Student: The target is a lipocalin family protein from Nitrospirota, possibly a single domain of it: MLKTLTMGVFCLMLGACSSVEPAGQLPTALSVDLSRYSGIWHEIARLPMWGQRNCVRSTAEYRLLDSGKVAVRNACTTSTGEEISIEGVATVVDPEHRAKLNVVFDQWAAKLVALLTSSEQGNYWILRVDPDYRLAIVGTPDRDYLWILARTPSIDEASYQDMVSFTQRLGFQTEHLIRAPVSAD

The starting nanobody, numbered sequentially along its chain, is: QVQLQESGGGLVQAGGSLRLSCAASGRFYSIDIMGWFRKAPGKEREFVAAINLDRGKTYYADSVKGRFAFSRDNAKNTVYLQMNSLKPEDTAVYYCVAIFVRPSNAFGIDLKVYWGQGTQVTVSS

Modelled complex:
């Protein structure tokens, strides 16, 4: 077992408590309806990621399949105006909550990596989705990556700040968030 | 930047053996996977074999299973591909590939791929 419960506050007794870092526990949404989650999501903000380093605007499109898997198409527009995209398939790894998925993209290198490695806990964790499925937050279990998603290319500032505060409380490094530009469109 | 240096190619009679090597050098993050692809005239580049350098897990194309085997020298950042029972259809330019992986996520897998320059393997009938 790893680092123990020197994390957390046994405030119980008063000021002798040390903060115990959550032992890699990252809570997710309690229940997700993947058919309602389907459709197009716009990236409102993200933590830095090498694969998106040239993207100025990104979208993800999901479609729940009859098999229970999710078809994935991610796209971005680069600073030169070029559109690039990648397709993949996500598999649910937590059937009770359906908030943890493992995405494998249709690219030879990604398939090879997936074949030679194991991901039992998935790489796509839905941390929050609002009740009408218009806002969502997705992260990785190690908290290295985060996406704030919406059905529209932009959201009001109050909603944005609420989502940022939520992710900050979960331990993400929100000071590094890269916010998508507000489109004149 | 990662440089890959292949060696060990050449001409061999059917049934013979060759040992390819690929040495990685240069400034780089930890390499996660190394492997081999091959390209024969008139064919698309095809996967041959790969190894996860951290855990030692290997994967081989069906056409080479049982005949080809990986080994490695971690001190030299070098992998070897032992090629036995070679057939004329194994004739190709063999390319070393190195992949280093950043964590995978909702918008893609964050990885970098480097290729060697290739080494010719010719198997005469």
């Amino acid at each position: 077992m790893l680092k123990t419960l020197t994390m957390g506050v046994f405030c119980l007794m008063l000021g002798a408590c040390s903060s115990v870092e959550p032992a890699g526990q990252l809570p997710t949404a309690l229940s997700v309806d993947l058919s309602r989650y389907s459709g197009i999501w716009h990236e409102i903000a993200r933590l830095p990621m090498w694969g998106q380093r040239n993207c100025v605007r990104s979208t993800a499109e999901y479609r729940l399949l009859d098999s229970g898997k999710v078809a994935v198409r991610n796209a971005c527009t680069t600073s030169t105006g070029e559109e690039i995209s990648i397709e993949g398939v996500a598999t649910v790894v937590d059937p009770e909550h359906r908030a943890k998925l493992n995405v494998v993209f249709d690219q030879w290198a990604a398939k090879l990596v997936a074949l030679l490695t194991s991901s039992e806990q998935g790489n796509y964790w839905i941390l929050r989705v609002d009740p009408d499925y218009r806002l969502a937050i997705v992260g990785t279990p190690d908290r290295d990556y985060l996406w704030i998603l919406a059905r529209t290319p932009s959201i009001d500032e109050a909603s944005y700040q609420d989502m940022v505060s939520f992710t900050q409380r979960l331990g993400f490094q929100t000071e590094h968030l890269i916010r998508a530009p507000v489109s004149a469109d | 930047q990662v440089q890959l240096q292949e060696s060990g190619g050449g001409l061999v009679q059917a049934g013979g053996s060759l040992r390819l090597s690929c040495a990685a050098s240069g400034r780089f993050y930890s390499i996660d996977i190394m492997g081999w692809f091959r390209k024969a005239p008139g064919k698309e580049r095809e996967f041959v074999a790969a190894i996860n350098l951290d855990r030692g897990k290997t994967y081989y194309a069906d056409s080479v299973k049982g005949r080809f085997a990986f080994s490695r020298d971690n001190a030299k950042n070098t992998v070897y591909l032992q090629m036995n029972s070679l057939k004329p259809e194994d004739t190709a330019v063999y390319y070393c590939v190195a992949i280093f992986v950043r964590p995978s996520n909702a918008f893609g897998i964050d990885l970098k791929v480097y290729w060697g320059q290739g080494t010719q393997v010719t198997v005469s009938s």

Tutor: Every structure and binding outcome here comes from prediction, and nothing has been measured.

Student: What does F107I do in the binder's CDR3?

Tutor: It is predicted to be neutral, so the starting design remains the running best. The phenylalanine touches a broad target patch, including A60, N74, W147 and L149. Isoleucine keeps the W147 contact and makes a backbone hydrogen bond to N74, while binder I109 and L111 gain hydrophobic contacts. Those gains may offset the missing ring.

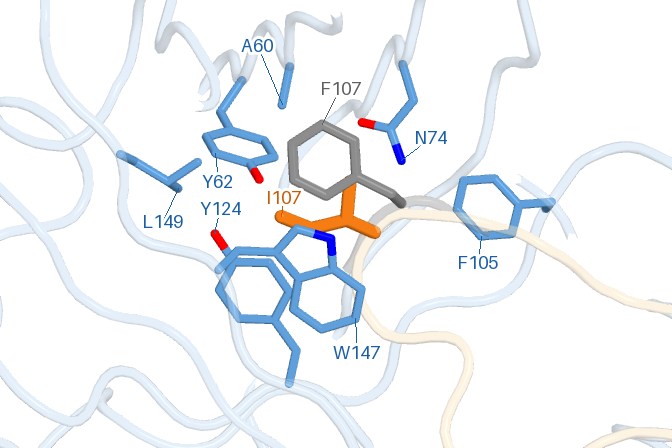
F107I near target N74, W147 and L149, with the old side chain gray, the new one orange and target residues blue. The close-ups each come from a single predicted structure, whose polar contacts are dashed; the description keeps to bonds found in a majority of the models.

Student: What about N52F and T58V in CDR2, together with F107N?

Tutor: That candidate comes out far behind in the prediction, with no reliable pose from which to read new contacts. Binder N52 hydrogen-bonds to the backbone of target L116, which a phenylalanine side chain cannot do, and F107N makes a hydrophobic position polar. Binder T58 only grazes L116. Either of the first two changes could hurt, but none is isolated.

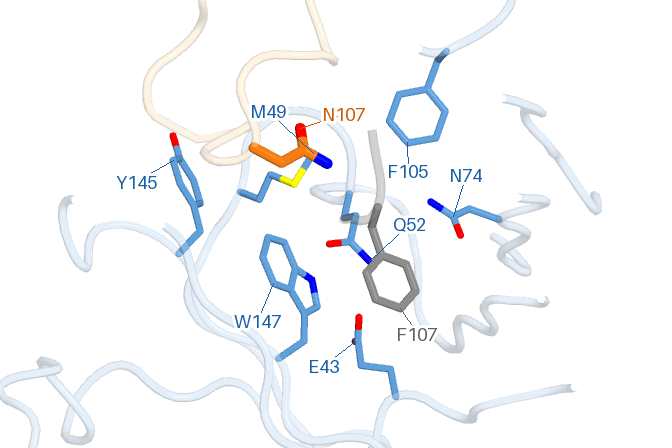
F107N laid onto the earlier design's pose, near target M49, N74 and W147.

Student: And P103Q, in CDR3?

Tutor: It is predicted to bind far better and becomes the running best. Proline only rests against target Y145. Glutamine lies against M49, W50 and Y145, and hydrogen-bonds to Y145 and the backbone of W50 and G51. Binder F107 gives up its packing on target A60 and N74, but an amide that can reach the loop's backbone probably more than repays that.

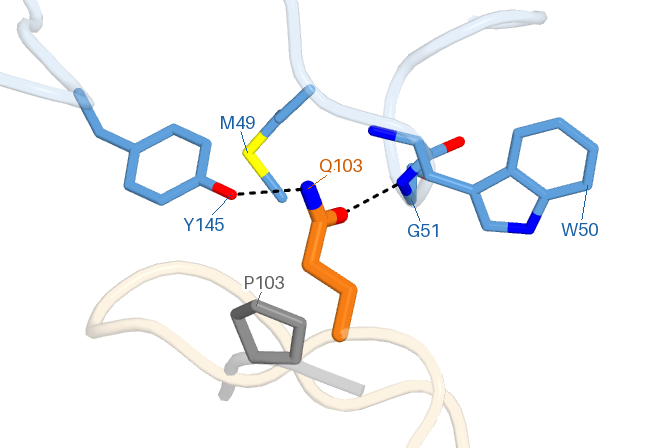
P103Q near target M49, W50, G51 and Y145, with the old binder laid onto the new pose.

Student: With Q103 in place, how does F107M fare?

Tutor: It is less likely to bind, by the model, and is dropped. Both residues touch target W147 and make a backbone hydrogen bond to N74, but methionine trades Y124 for M49. Losing that aromatic contact may matter, although isoleucine was tolerated earlier, so a ring does not seem essential.

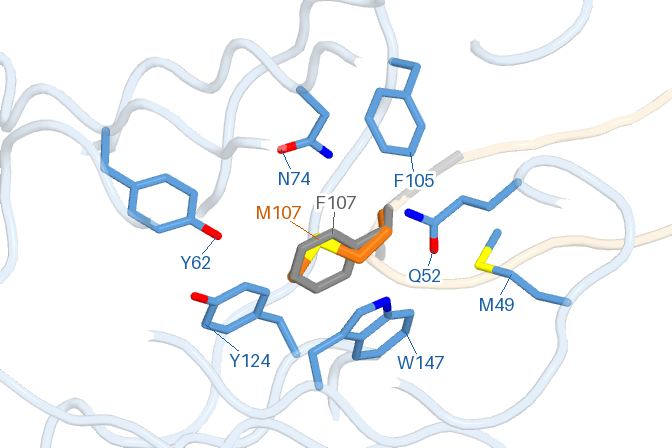
F107M among target M49, N74, Y124 and W147.

Student: What happens with N105L, also in CDR3?

Tutor: The substitution is predicted to be severely damaging. Leucine touches the same target residues as asparagine: M49, Y145 and W147. However, binder Q103 loses its hydrogen bonds to the backbone of target W50 and G51. The small polar residue may help hold CDR3 in shape, even among hydrophobic neighbors.

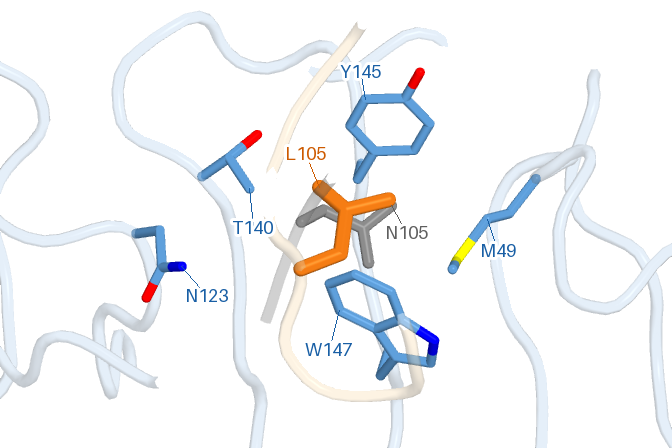
N105L beside target M49, Y145 and W147.

Student: Suppose D32N in CDR1 is combined with F107M and G108M.

Tutor: The trio comes out ahead in the prediction, and all three enter the running best. Binder position 32 has no lasting target contact either way. M107 keeps target N74 and W147 but loses Y124. Where glycine merely brushes target M49 and F105, M108 settles against M49 and G51, and binder K57 gains a hydrogen bond to target S118. Since F107M alone was unfavorable, the added packing at 108 is a plausible explanation, but it cannot be separated from D32N.

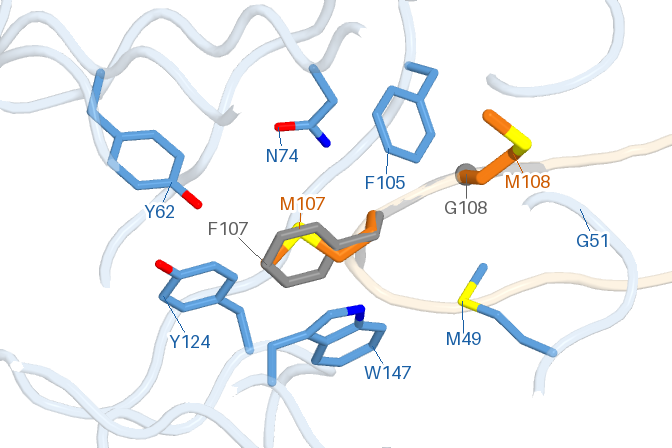
F107M and G108M near target M49, G51, N74 and W147.

Student: What does A106P do in the same loop?

Tutor: It is predicted to be beneficial and is carried into the running best. Alanine touches target N123, Y124 and W147; proline keeps these and adds V103 and T140. Its compact ring probably fills this space among the target's strands more fully, and may also stiffen CDR3.

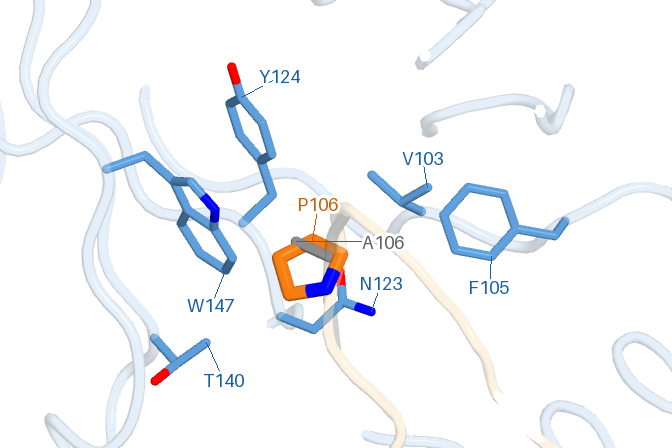
A106P among target V103, N123, Y124, T140 and W147.

Student: How about Q103N, M107R and I109V together?

Tutor: The model finds this candidate much less likely to bind. The shorter N103 keeps only the hydrogen bond to target Y145, losing the M49–G51 loop. V109 retains target F105 but loses A110. R107 gains a salt bridge with target E43 and hydrogen bonds to N74 and the T59 backbone. Those gains may not cover the lost contacts and the cost of burying a charge, though the blame cannot be divided.

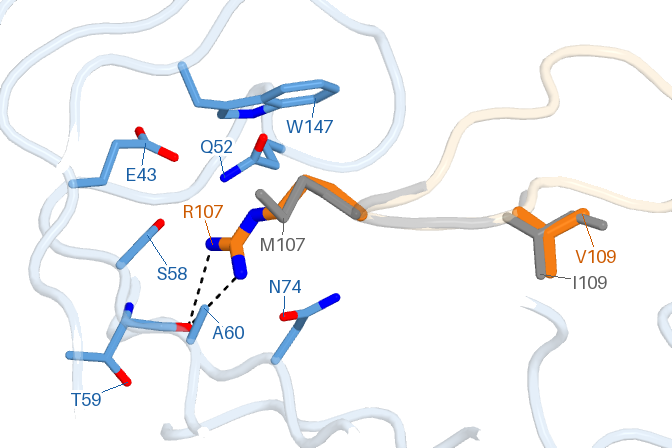
M107R and I109V, shown with target E43, T59, N74 and W147.

Student: And P106R on its own?

Tutor: It is predicted to bind worse, so proline stays. Arginine keeps most of the packing, loses target T140, and adds a hydrogen bond to Y62 and a backbone one to N74. A long, charged side chain probably suits this largely hydrophobic site less well than a compact ring.

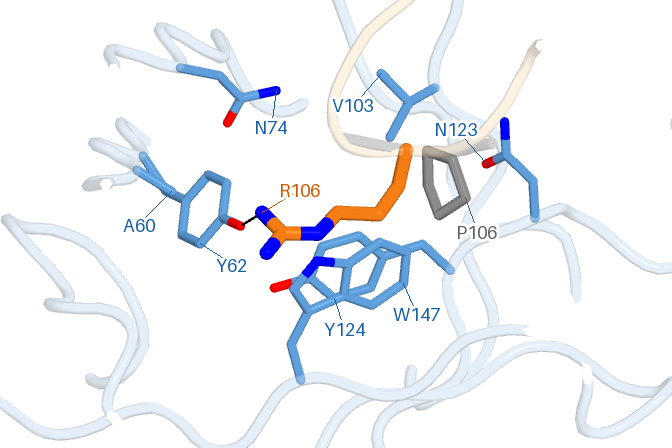
P106R among target Y62, N74, Y124 and W147.

Student: What if P106R comes with Y59R in CDR2 and D110K in CDR3?

Tutor: That combination is predicted to be strongly deleterious. R59 still touches target L115, as tyrosine does, but R106 loses V103, N123 and T140. K110 gives up the aspartate's hydrogen bond to target W50, and binder R102 and Q103 also lose contacts with W50. The drop exceeds that of P106R alone, so the other substitutions probably contribute, perhaps by loosening the hold on that loop.

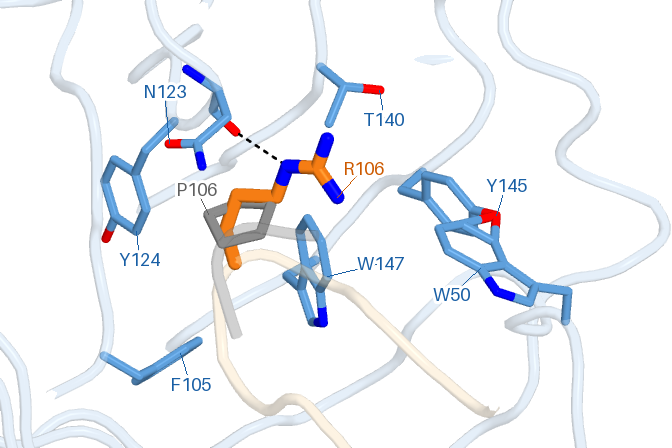
P106R, shown with target W50, Y124 and W147.

Student: What does the model make of R102Y, in CDR3?

Tutor: It is predicted to be tolerated, leaving the running best unchanged. Arginine lies against target W50 but also near the like charge of R53; tyrosine makes no persistent contact. Relief from that repulsion may balance the lost packing and the loss of binder Q103's hydrogen bond to target G51.

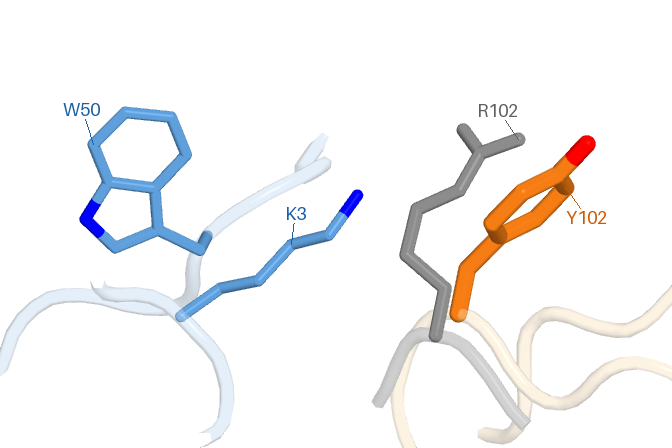
R102Y, shown with target K3 and W50.

Student: How does N105F compare?

Tutor: It falls far behind in the prediction. Phenylalanine keeps target M49 and Y145 but loses W147, and binder M108 loses its contact with M49. As with leucine, a larger hydrophobic group seems to disturb the arrangement around the asparagine.

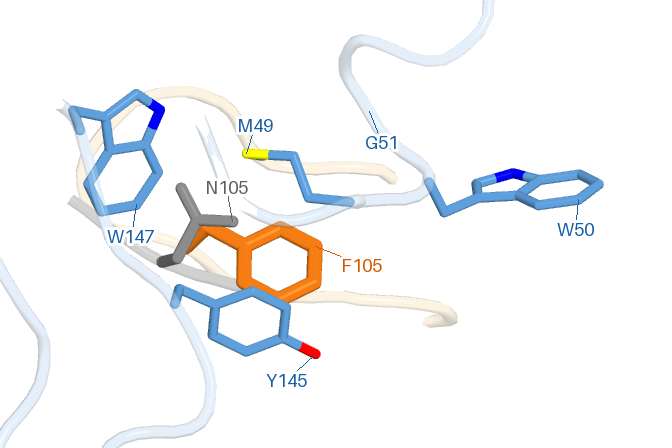
N105F near target M49, Y145 and W147.

Student: What about I33V, in CDR1?

Tutor: The prediction is essentially level, and isoleucine stays. Both side chains touch L112, V113 and L116 on the target's helix, so the slightly smaller branched residue appears to cover that patch adequately.

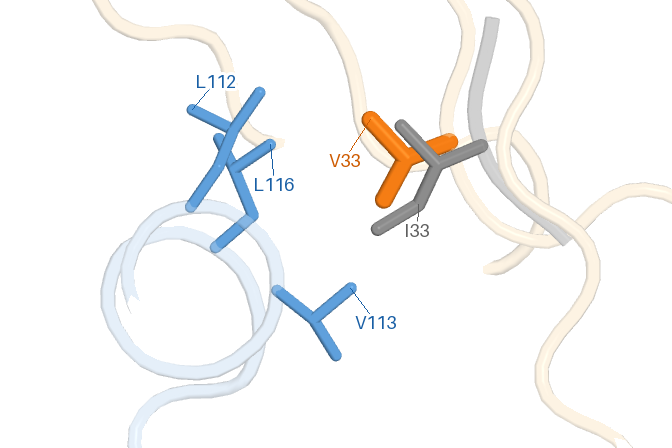
I33V against target L112, V113 and L116.

Student: And its neighbor, M34V?

Tutor: That is predicted to be neutral, and the running best keeps methionine. Neither residue has a sustained contact with the target, which probably explains the indifference.

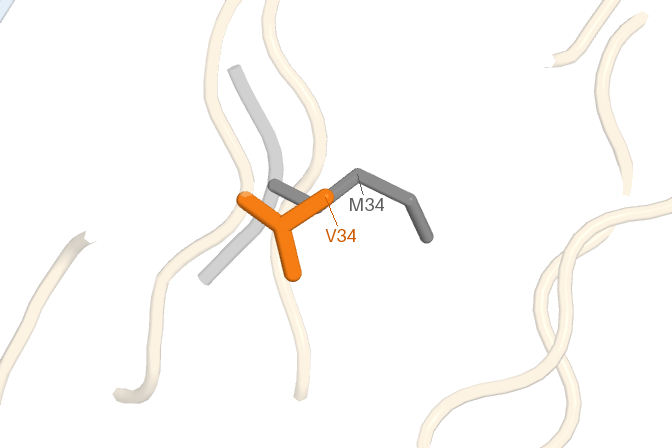
M34V, with no target residue close enough to be drawn.

Student: What follows from K57F in CDR2, with N105Y and M107F?

Tutor: This candidate is predicted to bind far worse. F57 keeps target L116 but loses the lysine's hydrogen bond to the L115 backbone. Y105 loses Y145 and hydrogen-bonds to the backbone of target G51, while binder Q103 loses its own bond there and its packing on M49 and Y145. F107 regains target Y124. The earlier single substitutions make N105Y a likely culprit, though K57F may contribute.

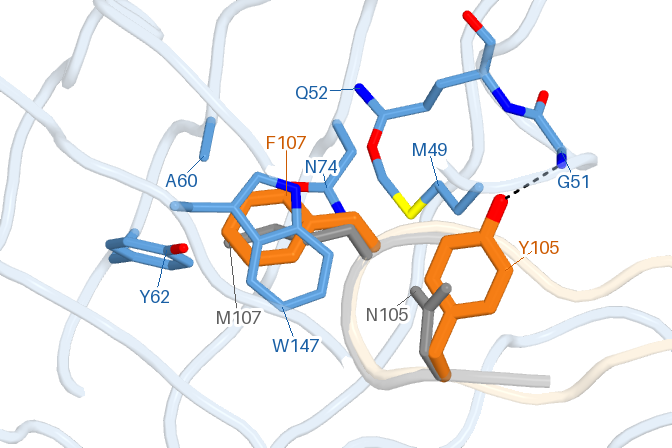
M107F and N105Y near target M49, G51, N74 and W147.

Student: And I33M with R102Y and P106M?

Tutor: Together they are predicted to be highly damaging. M33 loses target L112, Y102 loses W50, and M106 keeps only Y124 and W147 from the proline's contacts. R102Y alone was tolerated, so suspicion falls on the two flexible methionines, without singling out either.

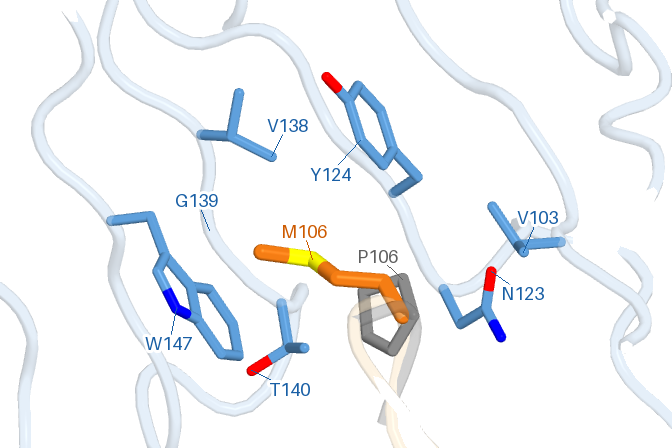
P106M among target V103, N123, Y124, T140 and W147.

Student: Which design is best overall?

Tutor: The one carrying D32N, P103Q, A106P, F107M and G108M. It comes out far ahead of the start in the prediction, with a confidently modelled interface: QVQLQESGGGLVQAGGSLRLSCAASGRFYSINIMGWFRKAPGKEREFVAAINLDRGKTYYADSVKGRFAFSRDNAKNTVYLQMNSLKPEDTAVYYCVAIFVRQSNPMMIDLKVYWGQGTQVTVSS

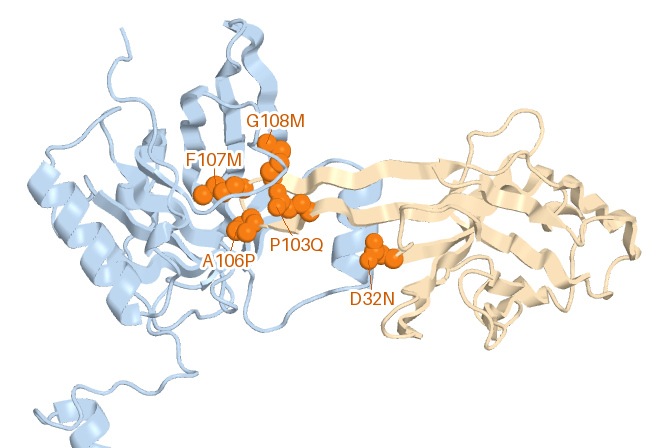
The whole final complex, with the target pale blue, the binder pale orange and the side chains that differ from the start as orange spheres.

Student: So what does this target want from a binder?

Tutor: The predictions favor hydrophobic cover for the target's helical stretch from W108 to L116. Binder F37, I99, V113 and W115 meet target W108, while binder F47, A50, Y59 and a branched residue at 33 cover the leucines. Binder N52 and K57 add hydrogen bonds to that stretch's backbone.

In CDR3, they favor glutamine at 103 to reach the backbone of target W50 and G51, small polar asparagine at 105, and compact proline at 106 against target Y124 and W147. Hydrophobic residues at binder 107 to 109 and aspartate at 110, bonded to target W50, complete the interface, though their individual contributions are less certain. Binder positions 34 and 102 each tolerate the substitution tried.

The predictions argue against bulky hydrophobic residues at binder 105 and arginine at 106. More tentatively, since the evidence comes from combinations, they disfavor methionine at 106, shortening Q103, making 107 polar or charged, and giving up the hydrogen bonds at 52, 57 and 110.